Engineer: The target is oxidized purine nucleoside triphosphate hydrolase.

Target sequence: MNQKLKKLTLIMIVKQAERQVLLGMKKRGFGEGWWNGFGGKVQEGESIAECAKRETQEECGLVMEEYYQIGHMLFEFVGDPVLLDVTVFRCDKYSGAVTESEEMRPKWFSFDEVPFDKMWPDDKLWYPLLFKNQKFKADYLFEGHHKILRENIVHVDQFD

Starting binder sequence: MTEEERKEEFQANYPISLRRLEALASESPEDEEDEEKINEAFKAGNPEEFEKYADRFLERNRNQ

Predicted structure:
């Protein structure tokens, strides 16, 4: 099988007691005006955990003090050997002040007010697990630009 | 289906393609040009223009 993994991070900063999650509105690039967690592509010479810390500070100004993997998402597209391999981190302990960057305008959202209609379409499927602080794996198969052929999201006890 | 309803359906379903394009993007002038066209088509609710430039973008980038 001739597959290639494009490694990415996604960081979800959560205040569980207040039932809030920090999202950023994308100020430029693909999905401008839409909300997401923080993250990006893993660079050569850095670990995926180092990437997560770097991207968080660059995009919202926060320094993650304690964070852990909460999810793994794999996006496959029919006829394309490239898969998106997303490691999802959750952070409950950080320092610094939330700061607008050139790429993102951060805002805290109540769990009940997350703007799913202005977010990637898969987010509504796994955010419930995130809010319960449950580890998850997700696998998606798409055809073309919008057709979902398969969705599988499951709670897991650990990542391998 | 009204034009507003068609646009809402498009904008609800196509963002997975935007996620894919972002993951594959380089900083080349060709990628920047296509990004502008793709974003304009997305905001306007124009699937034909979106797919035209998204397909060109993907063909250039997915095997890098």
């Amino acid at each position: 099988m001739n597959q290639k993994l494009k490694k990415l991070t996604l960081i979800m900063i959560v205040k569980q007691a207040e039932r809030q999650v920090l999202l950023g509105m994308k100020k430029r690039g693909f999905g401008e005006g839409w909300w997401n967690g923080f993250g990006g592509k893993v660079q050569e010479g850095e670990s995926i955990a180092e990437c997560a810390k770097r991207e968080t500070q660059e995009e919202c100004g926060l320094v993650m003090e304690e964070y852990y993997q909460i999810g793994h998402m794999l996006f496959e597209f029919v006829g394309d050997p490239v898969l998106l391999d997303v490691t999802v981190f959750r952070c409950d302990k950080y320092s610094g002040a939330v700061t607008e960057s050139e790429e993102m305008r951060p805002k805290w959202f109540s769990f009940d007010e997350v703007p799913f209609d202005k977010m990637w379409p898969d987010d509504k499927l796994w955010y419930p697990l995130l809010f319960k602080n449950q580890k998850f794996k997700a696998d998606y198969l798409f055809e073309g630009h919008h057709k979902i052929l398969r969705e599988n999201i499951v709670h897991v006890d650990q990542f391998d | 289906m009204t034009e507003e309803e068609r646009k809402e359906e498009f904008q609800a379903n196509y963002p997975i393609s935007l996620r894919r394009l972002e993951a594959l993007a380089s900083e080349s002038p060709e990628d920047e040009e296509d990004e502008e066209k793709i974003n304009e088509a997305f905001k306007a609710g124009n699937p034909e223009e979106f797919e035209k430039y998204a397909d060109r973008f993907l063909e250039r980038n997915r095997n890098q």

Analyst: The structures and binding effects discussed here may be plausible, but they are all computed rather than measured.

Engineer: What does Ala12Gln do in the binder's first helix, where alanine only grazes the target's Pro121?

Analyst: It is predicted to be neutral. Glutamine also just brushes Pro121, apparently adding little. Only improvements are carried forward, so the starting binder remains the parent sequence, against which each variant is compared.

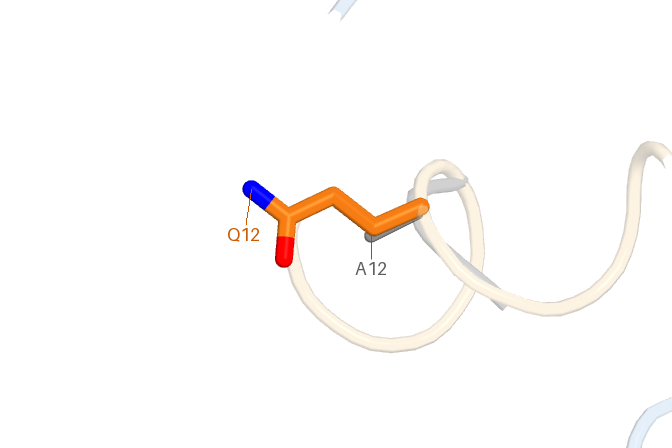
Ala12Gln, with the old side chain gray and the new one orange; target residues, blue in close-ups, are too distant to appear. Each close-up shows one of several predicted models, with close polar atoms joined by dashes; a bond that most other predictions lack is treated as absent in the text.

Engineer: And Tyr14Gln/Ala25Pro/Asp55Glu? Tyr14 lies against the target's His145 and His146, hydrogen-bonding to the latter. Ala25, in a loop, bonds through its backbone to target Lys41, and Asp55, in the third helix, bonds to His145.

Analyst: This variant is predicted to destabilize the complex severely. Gln14 turns to the target's Trp34, Met119 and Trp120, while Pro25 and Glu55 hold no lasting contact. Proline lacks a backbone NH, which could matter, but the swaps can't be judged separately.

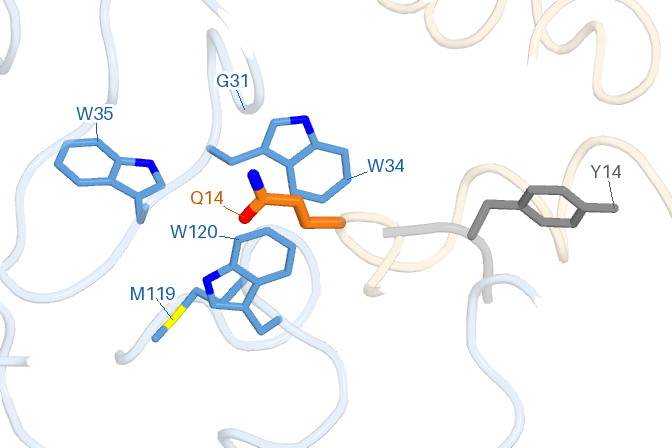
Tyr14Gln, with the old binder overlaid on the new pose, near target Trp34, Met119 and Trp120.

Engineer: Leu21, in the first helix, rests on the target's Phe30. How does Leu21Met fare?

Analyst: The swap is predicted to be beneficial and joins the parent sequence. Methionine keeps the contact, and the binder's Ala25 now reaches Phe30 too. A flexible, unbranched side chain may let the binder settle better around that ring.

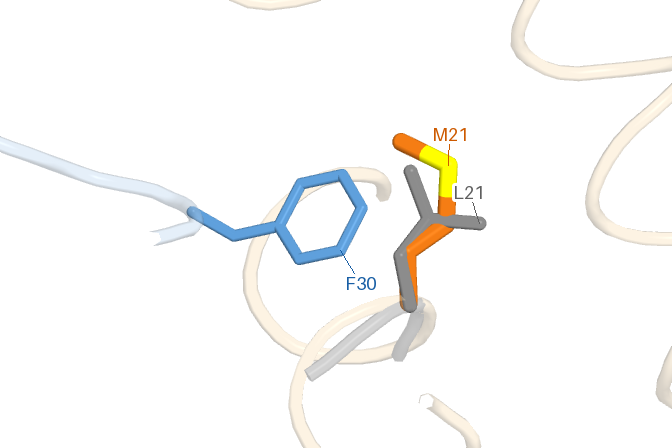
Leu21Met beside target Phe30.

Engineer: What about Tyr14Gln/Asn39Thr/Phe42Trp? Tyr14 meets the two target histidines. In the second helix, Asn39 hydrogen-bonds to the backbone of target Gly29, and Phe42 touches target Trp34.

Analyst: The prediction is strongly deleterious. Thr39 keeps the bond and Trp42 still meets Trp34, but Gln14 moves to the backbone of target Phe116, Asp117 and Met119. Binder Pro15 also leaves target Trp120 and Pro121. Losing tyrosine may displace the first helix, though that swap isn't isolated.

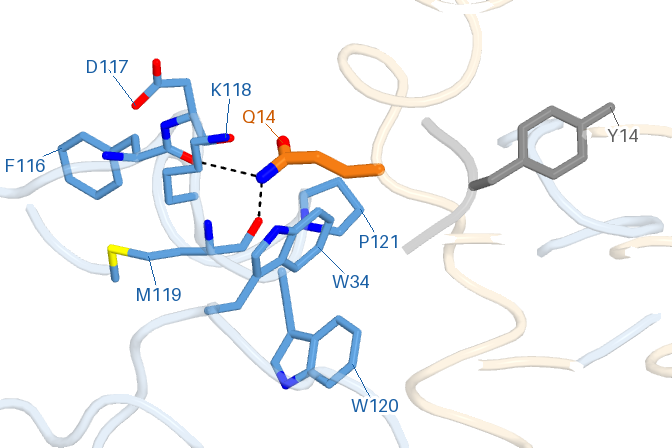
Tyr14Gln near target Trp34 and the loop from Phe116 to Pro121.

Engineer: Leu18 sits in the first helix against the target's Phe30 and Trp120. What happens with Leu18Ile?

Analyst: Predicted stability is about the same. Isoleucine touches both rings, so either hydrophobic shape seems to serve. The parent sequence keeps leucine.

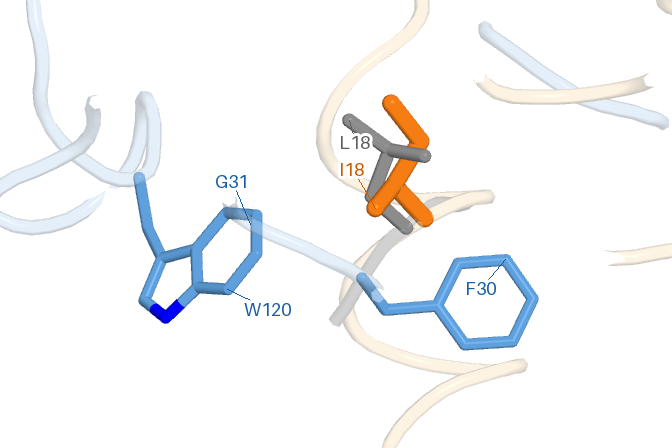
Leu18Ile with target Phe30, Gly31 and Trp120.

Engineer: Take Ala12Phe/Ile16Met/Glu35Thr. Ala12 skims the target's Pro121, and Ile16 nestles among its Phe75, Phe77 and Phe142. Glu35, in the second helix, touches target Gly29 and Phe30 and bonds to the Gly29 backbone.

Analyst: Together they are predicted to destabilize the complex. Phe12 finds no steady partner, Met16 trades Phe77 for target Pro121 and Asp122, and Thr35 loses the hydrogen bond. A poorer fit among the phenylalanines is one possible cause.

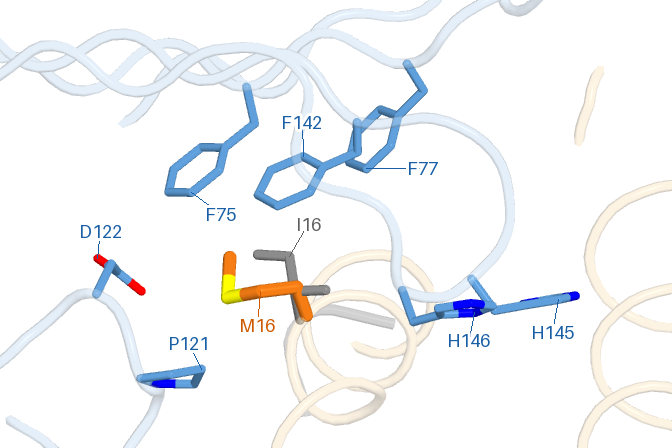
Ile16Met near target Phe75, Phe77, Pro121, Asp122 and Phe142.

Engineer: And Phe42Ala, where the binder's ring meets the target's Trp34?

Analyst: That is predicted to be deleterious. Alanine doesn't reach Trp34, and binder Tyr14 loses both target histidines. The large ring probably supplies direct contact and helps position the binder.

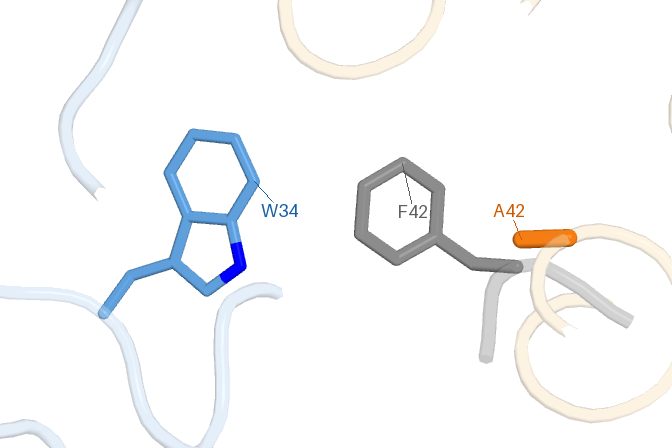
Phe42Ala and target Trp34.

Engineer: How about Phe42Trp, at that same contact with Trp34?

Analyst: It is predicted to be neutral, so Phe42 stays. Tryptophan retains the Trp34 contact, suggesting that either large aromatic will do. It also seems unlikely to explain the earlier triple variant's result by itself.

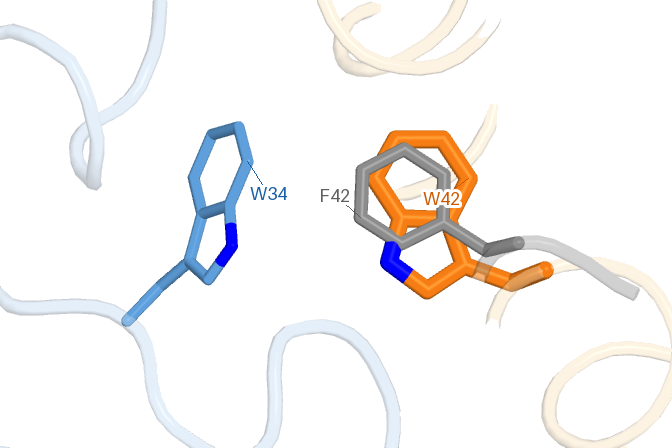
Phe42Trp and target Trp34.

Engineer: What of Glu22Val/Ile38Ala/Phe42Tyr? Glu22, in the first helix, forms a salt bridge with target Lys26. It and Ile38, in the second, touch target Phe30, while Phe42 meets Trp34.

Analyst: A large destabilization is predicted. Val22 keeps Phe30 but loses the salt bridge, Ala38 loses contact, and Tyr42 hardly reaches Trp34. Binder Ile16 also leaves target Phe75 and Phe77. These losses may add up, but their shares are unknown.

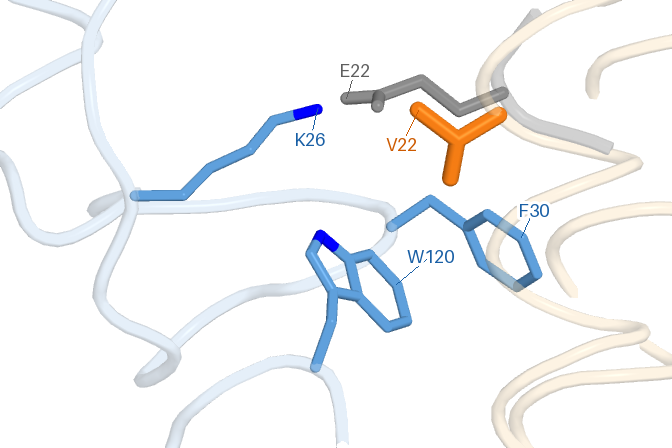
Glu22Val with target Lys26, Phe30 and Trp120.

Engineer: Ala12 still only grazes target Pro121. What does Ala12Gln do with Met21 present?

Analyst: Again the predicted effect is neutral, and alanine stays. Glutamine remains at the fringe of Pro121, apparently without a useful partner.

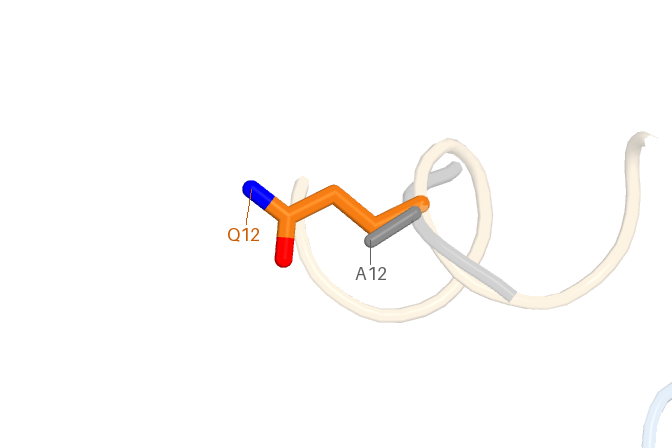
Ala12Gln, with no target residue near enough to be drawn.

Engineer: Consider Ile16Val/Arg20His/Phe50Val. Ile16 sits among the target's three phenylalanines. Arg20, one turn along, touches target Phe77 and forms a salt bridge with Asp80. Phe50, in the third helix, leans on target His145.

Analyst: The combination is predicted to be highly deleterious. Val16 loses Phe75 and Phe77, His20 replaces the salt bridge with a hydrogen bond, and Val50 loses His145. Binder Tyr14 also comes off the histidines. Shorter side chains seem to leave this face underfilled, though no single swap can be blamed.

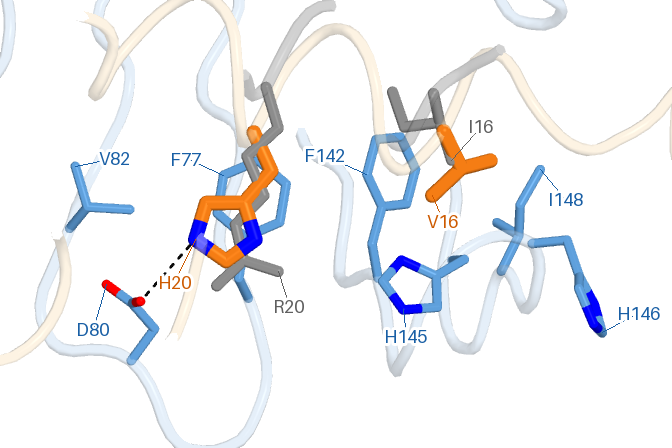
Ile16Val and Arg20His near target Phe77, Asp80, Phe142, His145 and His146.

Engineer: Pro15, in the first helix, contacts the target's Trp34, Trp120 and Pro121. What does Pro15Ala give?

Analyst: It is predicted to stabilize the complex, and Ala15 enters the parent sequence. Its partners are the same, so the contacts don't explain the gain. Alanine may favor a more regular helix while remaining small enough for the site.

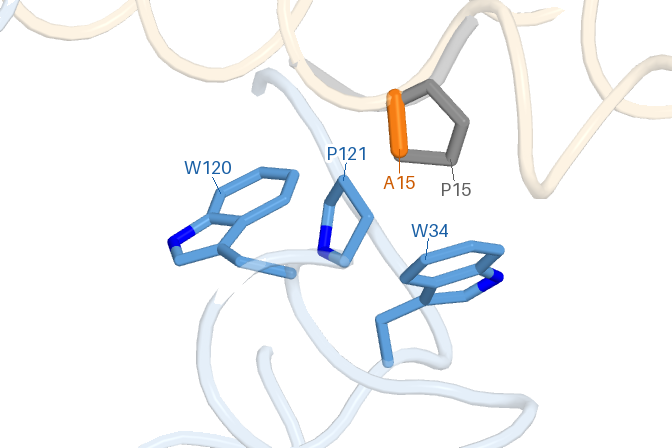
Pro15Ala with target Trp34, Trp120 and Pro121.

Engineer: And Ala12Gln/Leu18Ile/Phe42Trp? In this parent sequence, Ala12 brushes target Pro121, Leu18 touches Trp120, and Phe42 touches Trp34.

Analyst: The trio is predicted to be beneficial and is carried forward. Gln12 now meets Trp34 and hydrogen-bonds to the backbone of target Asp117. Ile18 adds target Phe30, and Trp42 adds Gly31. Each swap was neutral alone, before Ala15 arrived, so the gain could reflect their combination or the changed helix.

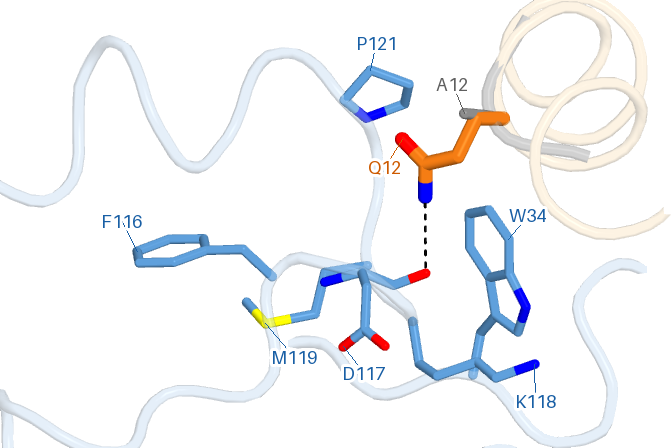
Ala12Gln near target Trp34, Asp117 and Pro121.

Engineer: What happens with Phe50Lys, where the binder's ring lies against target His145?

Analyst: The modelled complex is greatly destabilized. Lysine makes no lasting target contact. A flexible, charged chain probably can't replace the ring against histidine, and it may also disturb the binder's own packing.

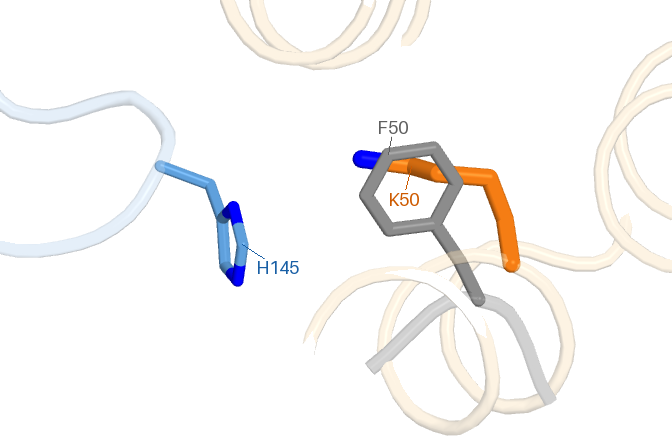
Phe50Lys and target His145.

Engineer: Glu35 touches the target's Gly29 and Phe30, now bonding to the Phe30 backbone. What about Glu35Arg?

Analyst: Reversing the charge is predicted to be neutral, and Glu35 stays. Arginine loses the bond but touches both residues, suggesting that neither the bond nor the negative charge is essential.

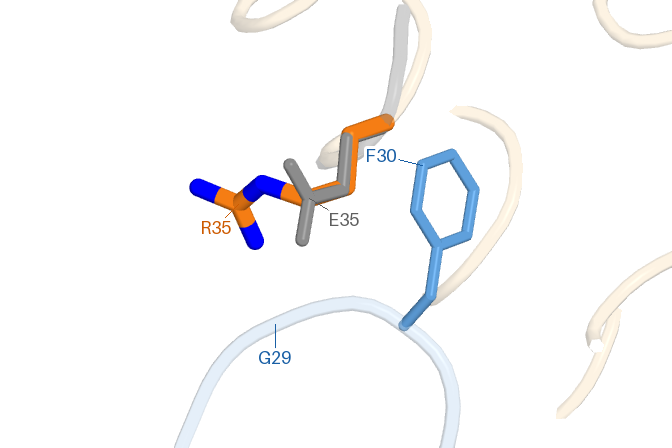
Glu35Arg with target Gly29 and Phe30.

Engineer: How does Gln11Leu/Tyr14Thr/Asn39Tyr compare? Gln11, in the first helix, skims target Trp34 and Lys118. Tyr14 rests on the histidines, and Asn39 bonds to the Gly29 backbone.

Analyst: It is predicted to be markedly deleterious. Leu11 only grazes Trp34, and Thr14 scarcely reaches His145. Tyr39 bonds to target Glu32, which loses its salt bridge with binder Lys43. Every variant replacing Tyr14 has fared badly, pointing to its ring, although other swaps always came along.

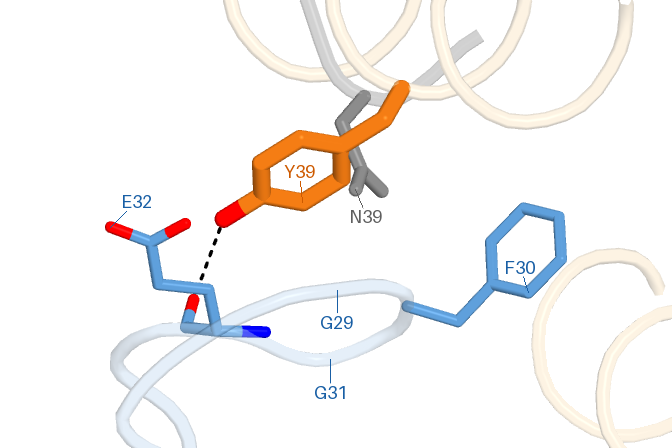
Asn39Tyr beside the target loop from Gly29 to Glu32.

Engineer: And Glu22Asn, given glutamate's salt bridge to target Lys26 and its contact with Phe30?

Analyst: Little change in stability is predicted, and the parent sequence stands. Asparagine hydrogen-bonds to Lys26 and still touches Phe30, so an uncharged polar partner appears sufficient.

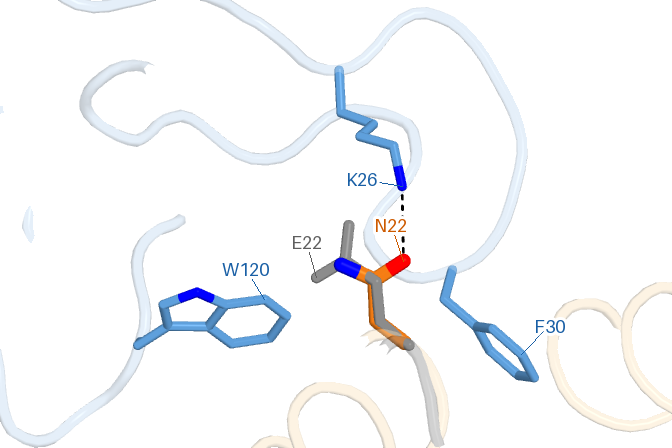
Glu22Asn with target Lys26, Phe30 and Trp120.

Engineer: What does Asn39Ile do, where asparagine bonds to the backbone of target Gly29?

Analyst: This is predicted to be neutral, leaving Asn39 in place. Isoleucine lies along target Gly29, Phe30 and Glu32, and that nonpolar contact may offset the lost bond.

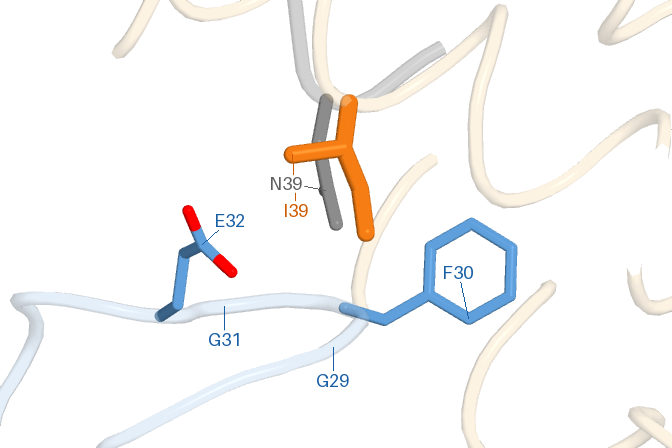
Asn39Ile beside target Gly29, Phe30 and Glu32.

Engineer: Ser17, in the first helix, touches and hydrogen-bonds to target His145. How does Ser17Thr fare?

Analyst: It is predicted to destabilize the complex. Threonine keeps those interactions and adds a bond to the His145 backbone, but binder Ala25, Glu35 and Trp42 each lose contact with part of the target's Gly29 to Gly31 stretch. The extra methyl may nudge the binder out of position.

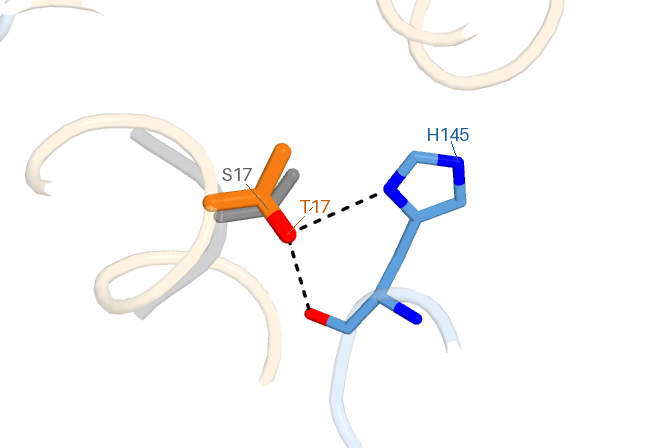
Ser17Thr and target His145.

Engineer: Which design is best overall?

Analyst: The one with Ala12Gln/Pro15Ala/Leu18Ile/Leu21Met/Phe42Trp, which is predicted to form a far more stable complex than the starting binder.

Final binder sequence: MTEEERKEEFQQNYAISIRRMEALASESPEDEEDEEKINEAWKAGNPEEFEKYADRFLERNRNQ

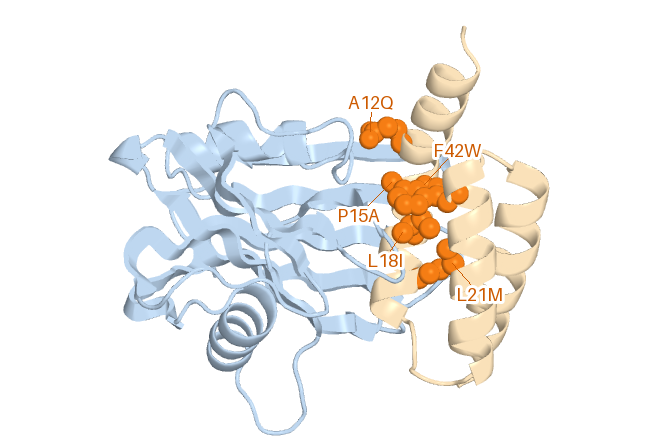
The final complex, with the target pale blue, the binder pale orange and the changed side chains as orange spheres.

Engineer: What does this target want from a binder?

Analyst: The predictions favor a first helix that lays hydrophobic side chains against the target's rings: Ala15 by Trp34 and Trp120, Ile16 among Phe75, Phe77 and Phe142, and Ile18 and Met21 on Phe30. They favor a large aromatic at binder position 42 against Trp34, and Phe50 and a small Ser17 against His145. Keeping Tyr14, Ile16, Arg20 and Ile38 looks prudent, though that evidence comes from combined swaps.

Among polar contacts, the best model pairs binder Arg19 and Arg20 with target Asp122 and Asp80, and Gln12 with the Asp117 backbone. Binder position 22 accepts a charged or uncharged partner for Lys26, and positions 35 and 39 tolerate quite different chemistry. The predictions argue against proline at 15, threonine at 17, alanine at 42 and lysine at 50, and against trimming several interface side chains at once.